Mutating a minibinder against an Agrobacterium gene transfer agent family protein

Target, a gene transfer agent family protein from Agrobacterium: MTIKSQFDGAEREFKIDPKHVAMFEGVLGRSLFAVLKEFTAGQWRFNDLALVLSFSLYGPTADLRRIDDMARSASRLGMPYSGIFPYSPHPAVIKHLQDEGHGNYADLAAAILSEAIFRGATPNGEA

Starting minibinder: MKFILNLGGKRREVDQRELFKKLSPEQKRQVKRVVREYRGSFDSPEGRRAMARMVTIFILILLEQ

Predicted structure:
């Protein structure tokens, strides 16, 4: 499922691929849920907002994918999944946030994060 | 409880109780599961309001499927 919203002059689709969640937590430096809590409490940071929008629109770079692959390989050898996960907000996202008032997009970021975190919150066999 | 949400730069006033009523029985179970699973992560008055906002946003996501 994707979140659709007007952004940068067009309707855009925002999603965080489930297989990229761990890598994106590495980019943010903390769990997606911790960031979601900050957004819903009104305690969000501009850079986190820009990262959520950028990553959900454009996904990881080739360099980030390589670093993630190395971290996963090291993890299979018993090392912690860790490292420096470089990722800069997309320039078009920065410009749009500056032009339109970045606070207007905090709830959109919360929606993107909520979808990514709660995607598997479907009815189960309990009943 | 009413919230003002900015989704995509457009302000929208919503009432969580009215939105919840529009959910299917399956979707209501999804919301209740999220509430049950995450309520322990919100343990202050400010946290309760943040949780209510989170739940309202999740209901909107479900309704737009």
């Amino acid at each position: 499922m994707t979140i659709k919203s007007q952004f940068d002059g067009a309707e855009r689709e925002f999603k965080i691929d489930p297989k990229h969640v761990a890598m994106f937590e590495g980019v943010l430096g903390r769990s997606l849920f911790a960031v979601l809590k900050e957004f819903t409490a009104g305690q969000w940071r501009f850079n986190d907002l820009a990262l959520v929008l950028s990553f959900s629109l454009y996904g990881p770079t080739a360099d980030l994918r390589r670093i993630d692959d190395m971290a996963r390989s090291a993890s299979r050898l018993g090392m912690p999944y860790s490292g420096i996960f470089p990722y800069s907000p997309h320039p078009a996202v920065i410009k749009h946030l500056q032009d339109e008032g970045h606070g207007n997009y905090a709830d959109l970021a919360a929606a993107i994060l909520s979808e990514a975190i709660f995607r598997g919150a479907t009815p189960n066999g309990e009943a | 409880m009413k919230f003002i949400l900015n989704l995509g730069g457009k302000r929208r006033e919503v009432d969580q109780r009215e939105l919840f009523k529009k959910l299917s029985p399956e979707q209501k179970r999804q919301v209740k599961r999220v509430v049950r699973e995450y309520r322990g992560s919100f343990d202050s008055p400010e946290g309760r309001r943040a949780m209510a906002r989170m739940v309202t946003i999740f209901i909107l996501i479900l309704l737009e499927q």

All structures and binding effects here are computed predictions, not experimental findings.

1. R29L+Y38M was predicted to be unfavorable for binding relative to the parent, the starting design. Both mutations made binder helix 2 less polar, but neither sequence could be placed reliably on the target, so no contact explained the difference.

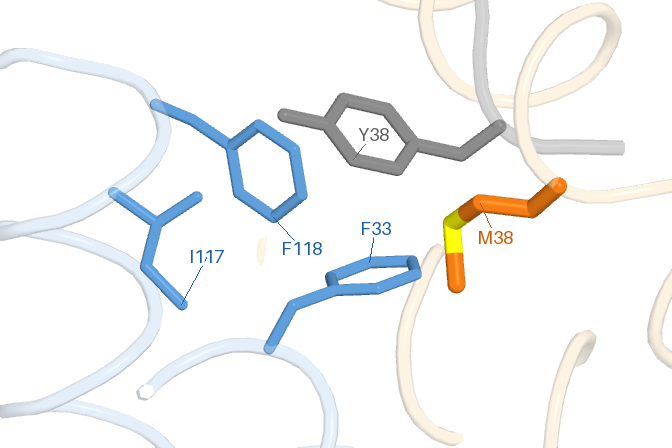
Y38M near target F33, I117 and F118, with the old side chain in gray, the new one in orange and target residues in blue. Only one of the repeated predictions is pictured each time, with dashes for its possible hydrogen bonds; only those that persist from model to model count as bonds in the text.

2. The N6L+Q30N variant, modelled with the target, seemed a weaker binder than the parent. It replaced an amide on strand 1 with a hydrocarbon and shortened another on helix 2. The binding mode remained unresolved.

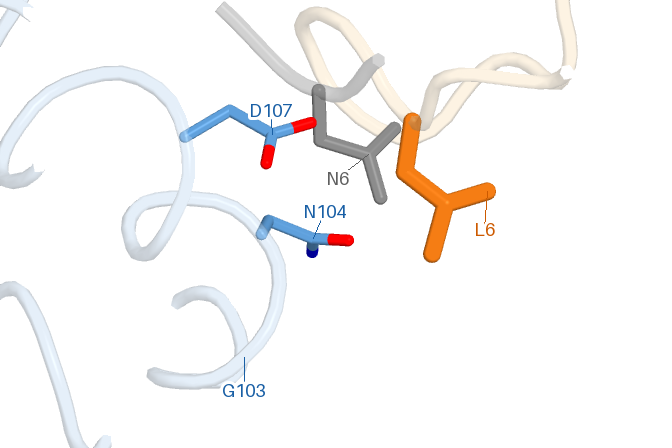
N6L beside target G103, N104 and D107.

3. With I57Y, the interface was predicted to bind worse. A branched aliphatic side chain on helix 3 became a larger phenol, but without a dependable complex, the loss could not be assigned to size or polarity.

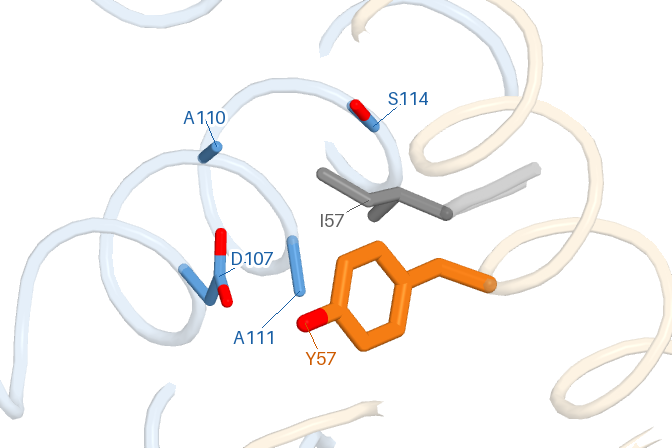
I57Y with target D107, A110, A111 and S114.

4. Predicted binding for R36H was about equal to the parent's. Trading a long, charged side chain on helix 2 for an imidazole did not settle the binder's position, and the mutation was not kept.

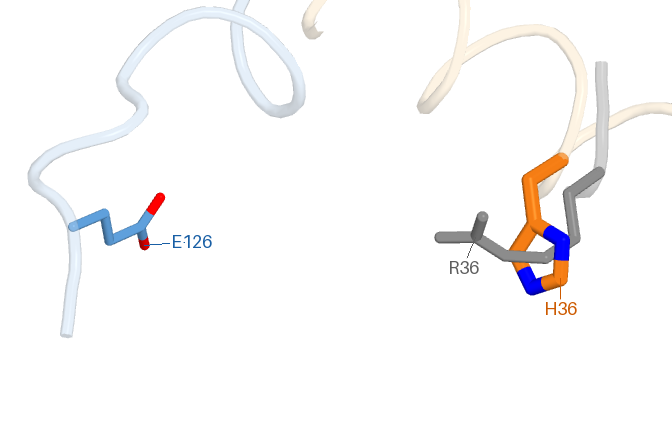
R36H and target E126.

5. After S41A+I61M, the binder was expected to bind more loosely. Removing a hydroxyl at the end of helix 2 and placing a more flexible side chain on helix 3 left the docking uncertain.

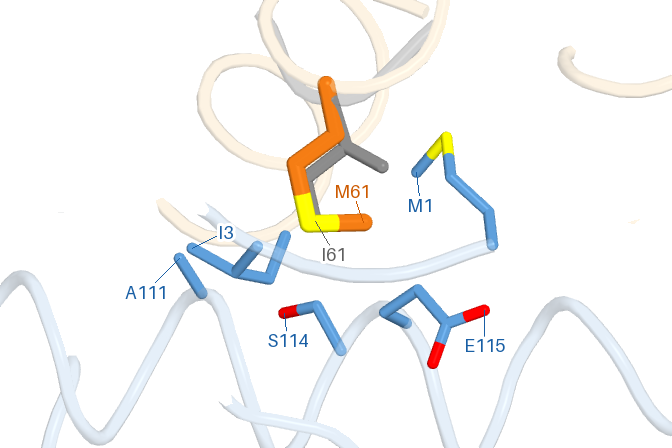
I61M with target M1, I3, A111, S114 and E115.

6. The computed effect of L5M+R33L on binding was roughly neutral. A conservative swap on strand 1 and the loss of a charge on helix 2 produced no defined interface, and the starting design remained the parent.

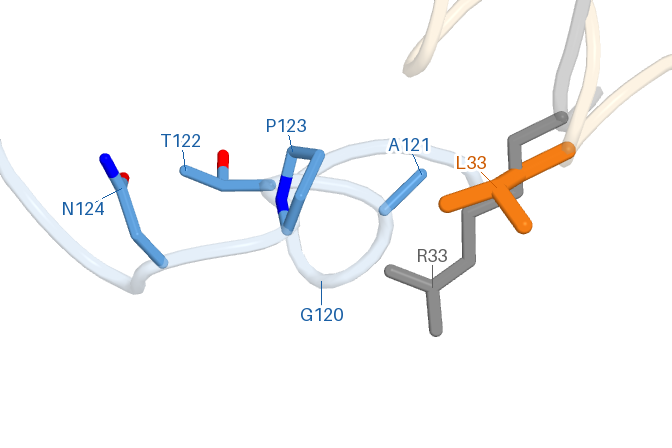
R33L near the target stretch from G120 to N124.

7. In the model, G9L seemed little different as a binder and was not retained. Leucine would restrict the backbone of this binder loop, but neither version docked convincingly enough to show any consequence.

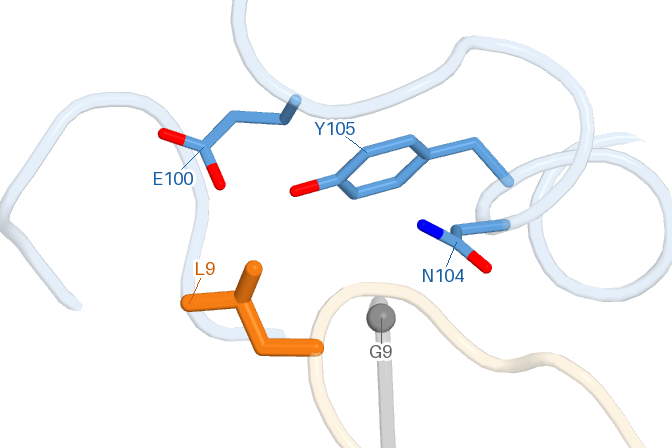
G9L with target E100, N104 and Y105.

8. The Y38M+I57L variant was predicted to bind far better and became the parent. The binder now took a well-defined position, with M38 on helix 2 against target F33, K37 and T40, and L57 on helix 3 against target D107, A110 and A111. Flexible methionine may have fitted where a rigid ring could not, while leucine plausibly suited the shallow surface over two alanines. Neither mutation could take sole credit: I57L was never tested alone, and Y38M had fared worse when paired with R29L.

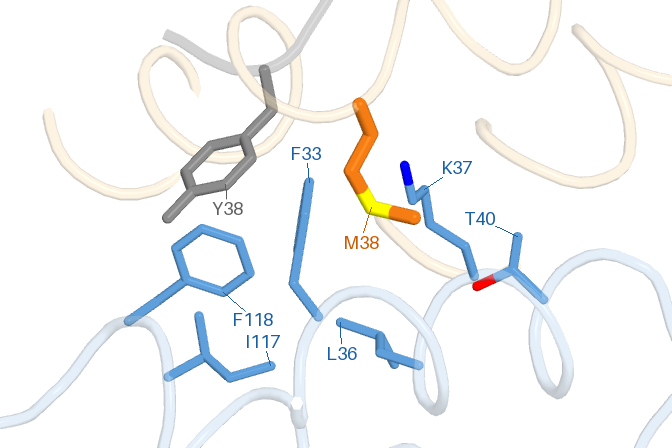
Y38M among target F33, L36, K37, T40, I117 and F118.

9. For N6R, computed binding was far worse than the parent's. Binder N6 had rested against target N104 and hydrogen-bonded to it, with a further backbone hydrogen bond to target D107. With arginine, the complex lost its definition, suggesting that a long, charged side chain could not reproduce the short amide's geometry.

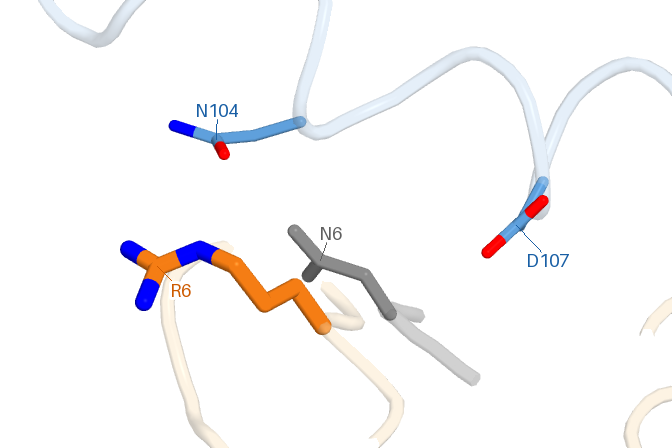
N6R beside target N104 and D107.

10. After M54Y+I61T, the binder was predicted to hold far more loosely. On helix 3, M54 had contacted target L36 and T40, and I61 had lain against target I3, A111 and E115. The variant had no reliable placement. Crowding by tyrosine, loss of nonpolar surface with threonine, or both could have been responsible.

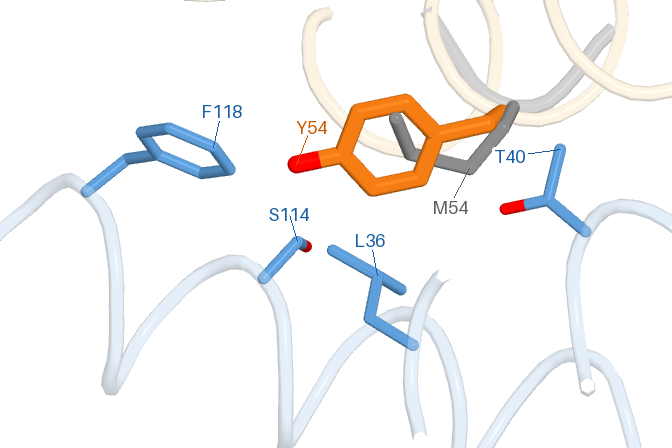
M54Y, with the variant overlaid on the parent's pose, near target L36, T40, S114 and F118.

11. G9Y+A50I was strongly unfavorable for predicted binding. Binder G9 had only grazed target N104, while A50 on helix 3 had sat against target T40. Both mutations added bulk, and the docking became uncertain. Isoleucine may have lacked room, or the loop may have needed glycine's backbone freedom.

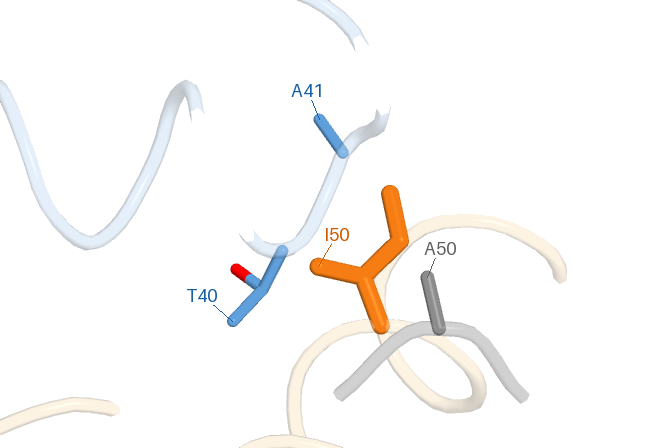
A50I with target T40 and A41.

12. Modelled in the complex, R33Y seemed a stronger binder, and it was carried forward. The arginine on helix 2 had made only glancing contact with target I117 and F118. Tyrosine packed against target F118 and the loop residues A121, T122 and P123. Its flat ring probably offered this largely nonpolar patch a better surface than the mobile, charged arginine had.

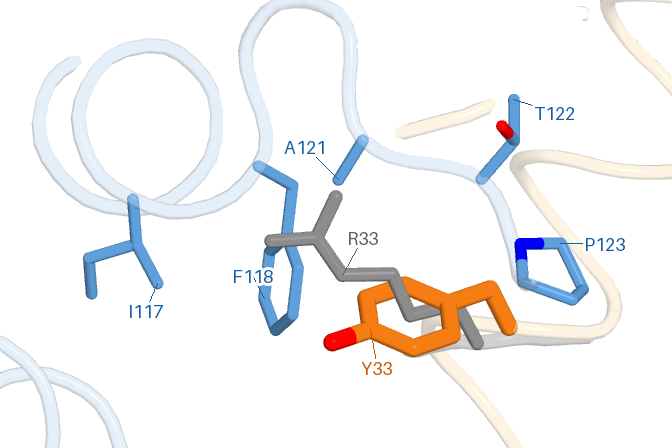
R33Y with target I117, F118, A121, T122 and P123.

13. The L5I+F42T interface bound far worse in the prediction. Binder position 5 just brushed target D107 with either side chain. In contrast, binder loop residue F42 had covered target K37, T40 and A41, and threonine kept no consistent contact. Binder G8 also lost its backbone hydrogen bond to target N104, and target K37 lost both its packing with binder M38 and its hydrogen bond with binder S41. Removing the ring was the likelier cause, although F42T was not isolated.

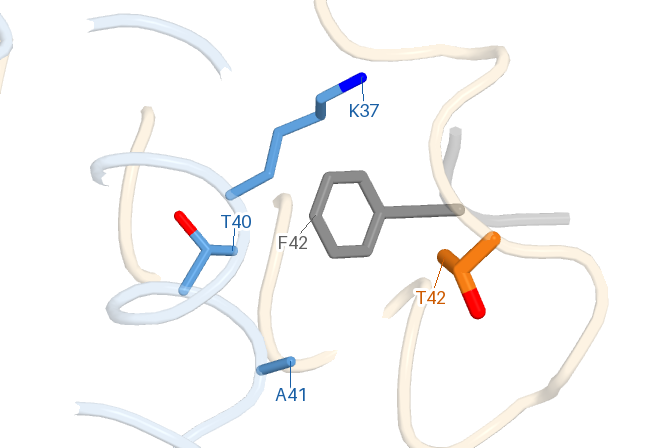
F42T beside target K37, T40 and A41.

14. Predicted binding for G9N+Q30D fell far below the parent's. In this parent, binder G9 made a backbone-to-backbone hydrogen bond with target N104, and binder Q30 hydrogen-bonded to the backbone of target F118. The variant could not be docked with confidence. Aspartate, shorter and lacking an amide donor, probably could not replace glutamine, though asparagine might also have disturbed the loop.

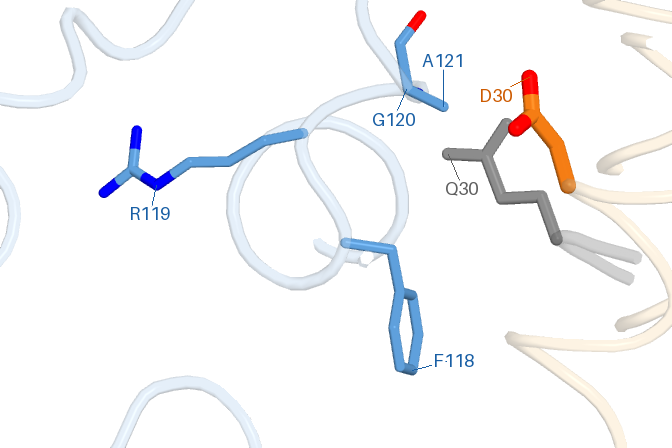
Q30D near target F118, R119, G120 and A121.

15. After Q30E+M38N, much looser binding was expected, and no clear binding mode survived. Glutamate kept the length of binder Q30 but could not donate a hydrogen bond to the target F118 backbone. Asparagine put a short, polar group where binder M38 had reached target F33, L36, K37, T40 and F118. Either loss might have sufficed.

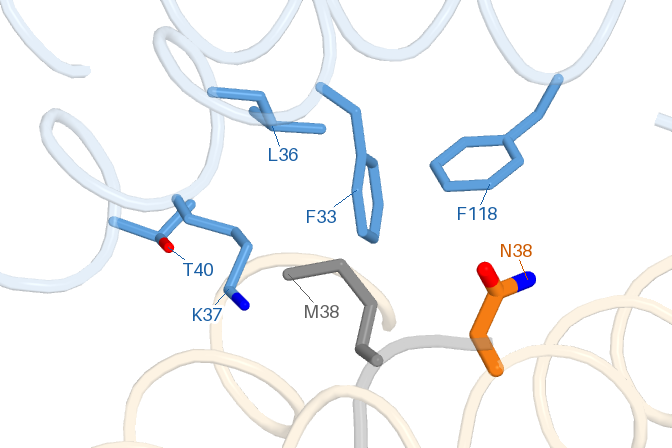
M38N among target F33, L36, K37, T40 and F118.

16. E37Q+M51A was computed to be favorable for binding and became the parent. Binder position 37 on helix 2 leaned on target F118 before and after, and position 51 on helix 3 stayed marginal to target T40. Binder S41 traded its hydrogen bond to target K37 for packing, while binder M38 and F42 lost contact with target K37 and A41, respectively. These shifts did not explain the gain. Removing a charge beside the aromatic ring may have helped, but the two mutations were not separated.

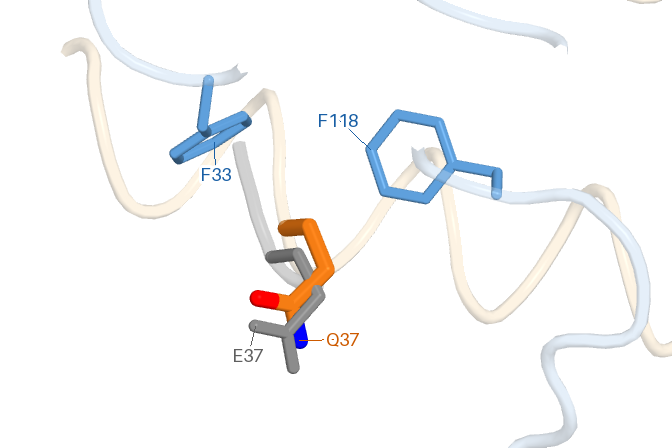
E37Q with target F33 and F118.

17. The modelled F58Y variant seemed to bind much as the parent did and was not kept. Both rings on helix 3 lay against target S114 and F118, and the added hydroxyl gained no evident partner.

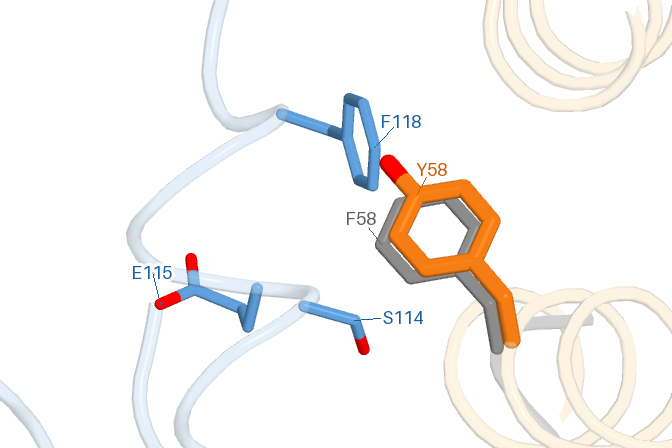
F58Y beside target S114, E115 and F118.

The best design was variant 16, carrying R33Y+E37Q+Y38M+M51A+I57L. It had a confidently modelled interface and was predicted to bind far better than the starting design.

Final sequence: MKFILNLGGKRREVDQRELFKKLSPEQKRQVKYVVRQMRGSFDSPEGRRAAARMVTLFILILLEQ

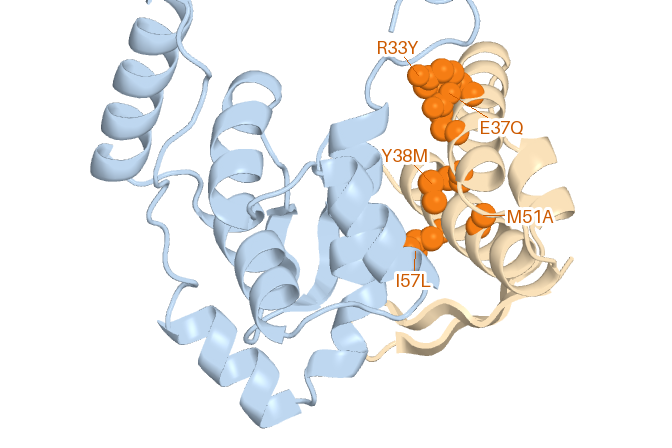
The final complex, with the target in pale blue, the binder in pale orange and side chains that differ from the start as orange spheres.

The predictions favored a largely nonpolar binder face against the target's helices: methionine at 38 against target F33 and T40, and leucine at 57 over target A110 and A111, supported by binder F42, A50, M54 and I61. Around target F118 they favored an aromatic ring at binder position 33, the only gain traced to a single mutation, alongside binder V34, a neutral Q37 and either phenylalanine or tyrosine at 58.

Polar contacts completed the interface. Binder N6 and the backbones of G8 and G9 hydrogen-bonded to target N104, the amide of binder Q30 reached the target F118 backbone, and binder R53, never varied, formed a salt bridge with target D107. On the binder, the predictions argued most directly against arginine at 6. With less certainty, since these mutations came in pairs, they also disfavored acids at 30, added bulk at 9, 50 or 54, and small polar side chains at 38, 42 or 61.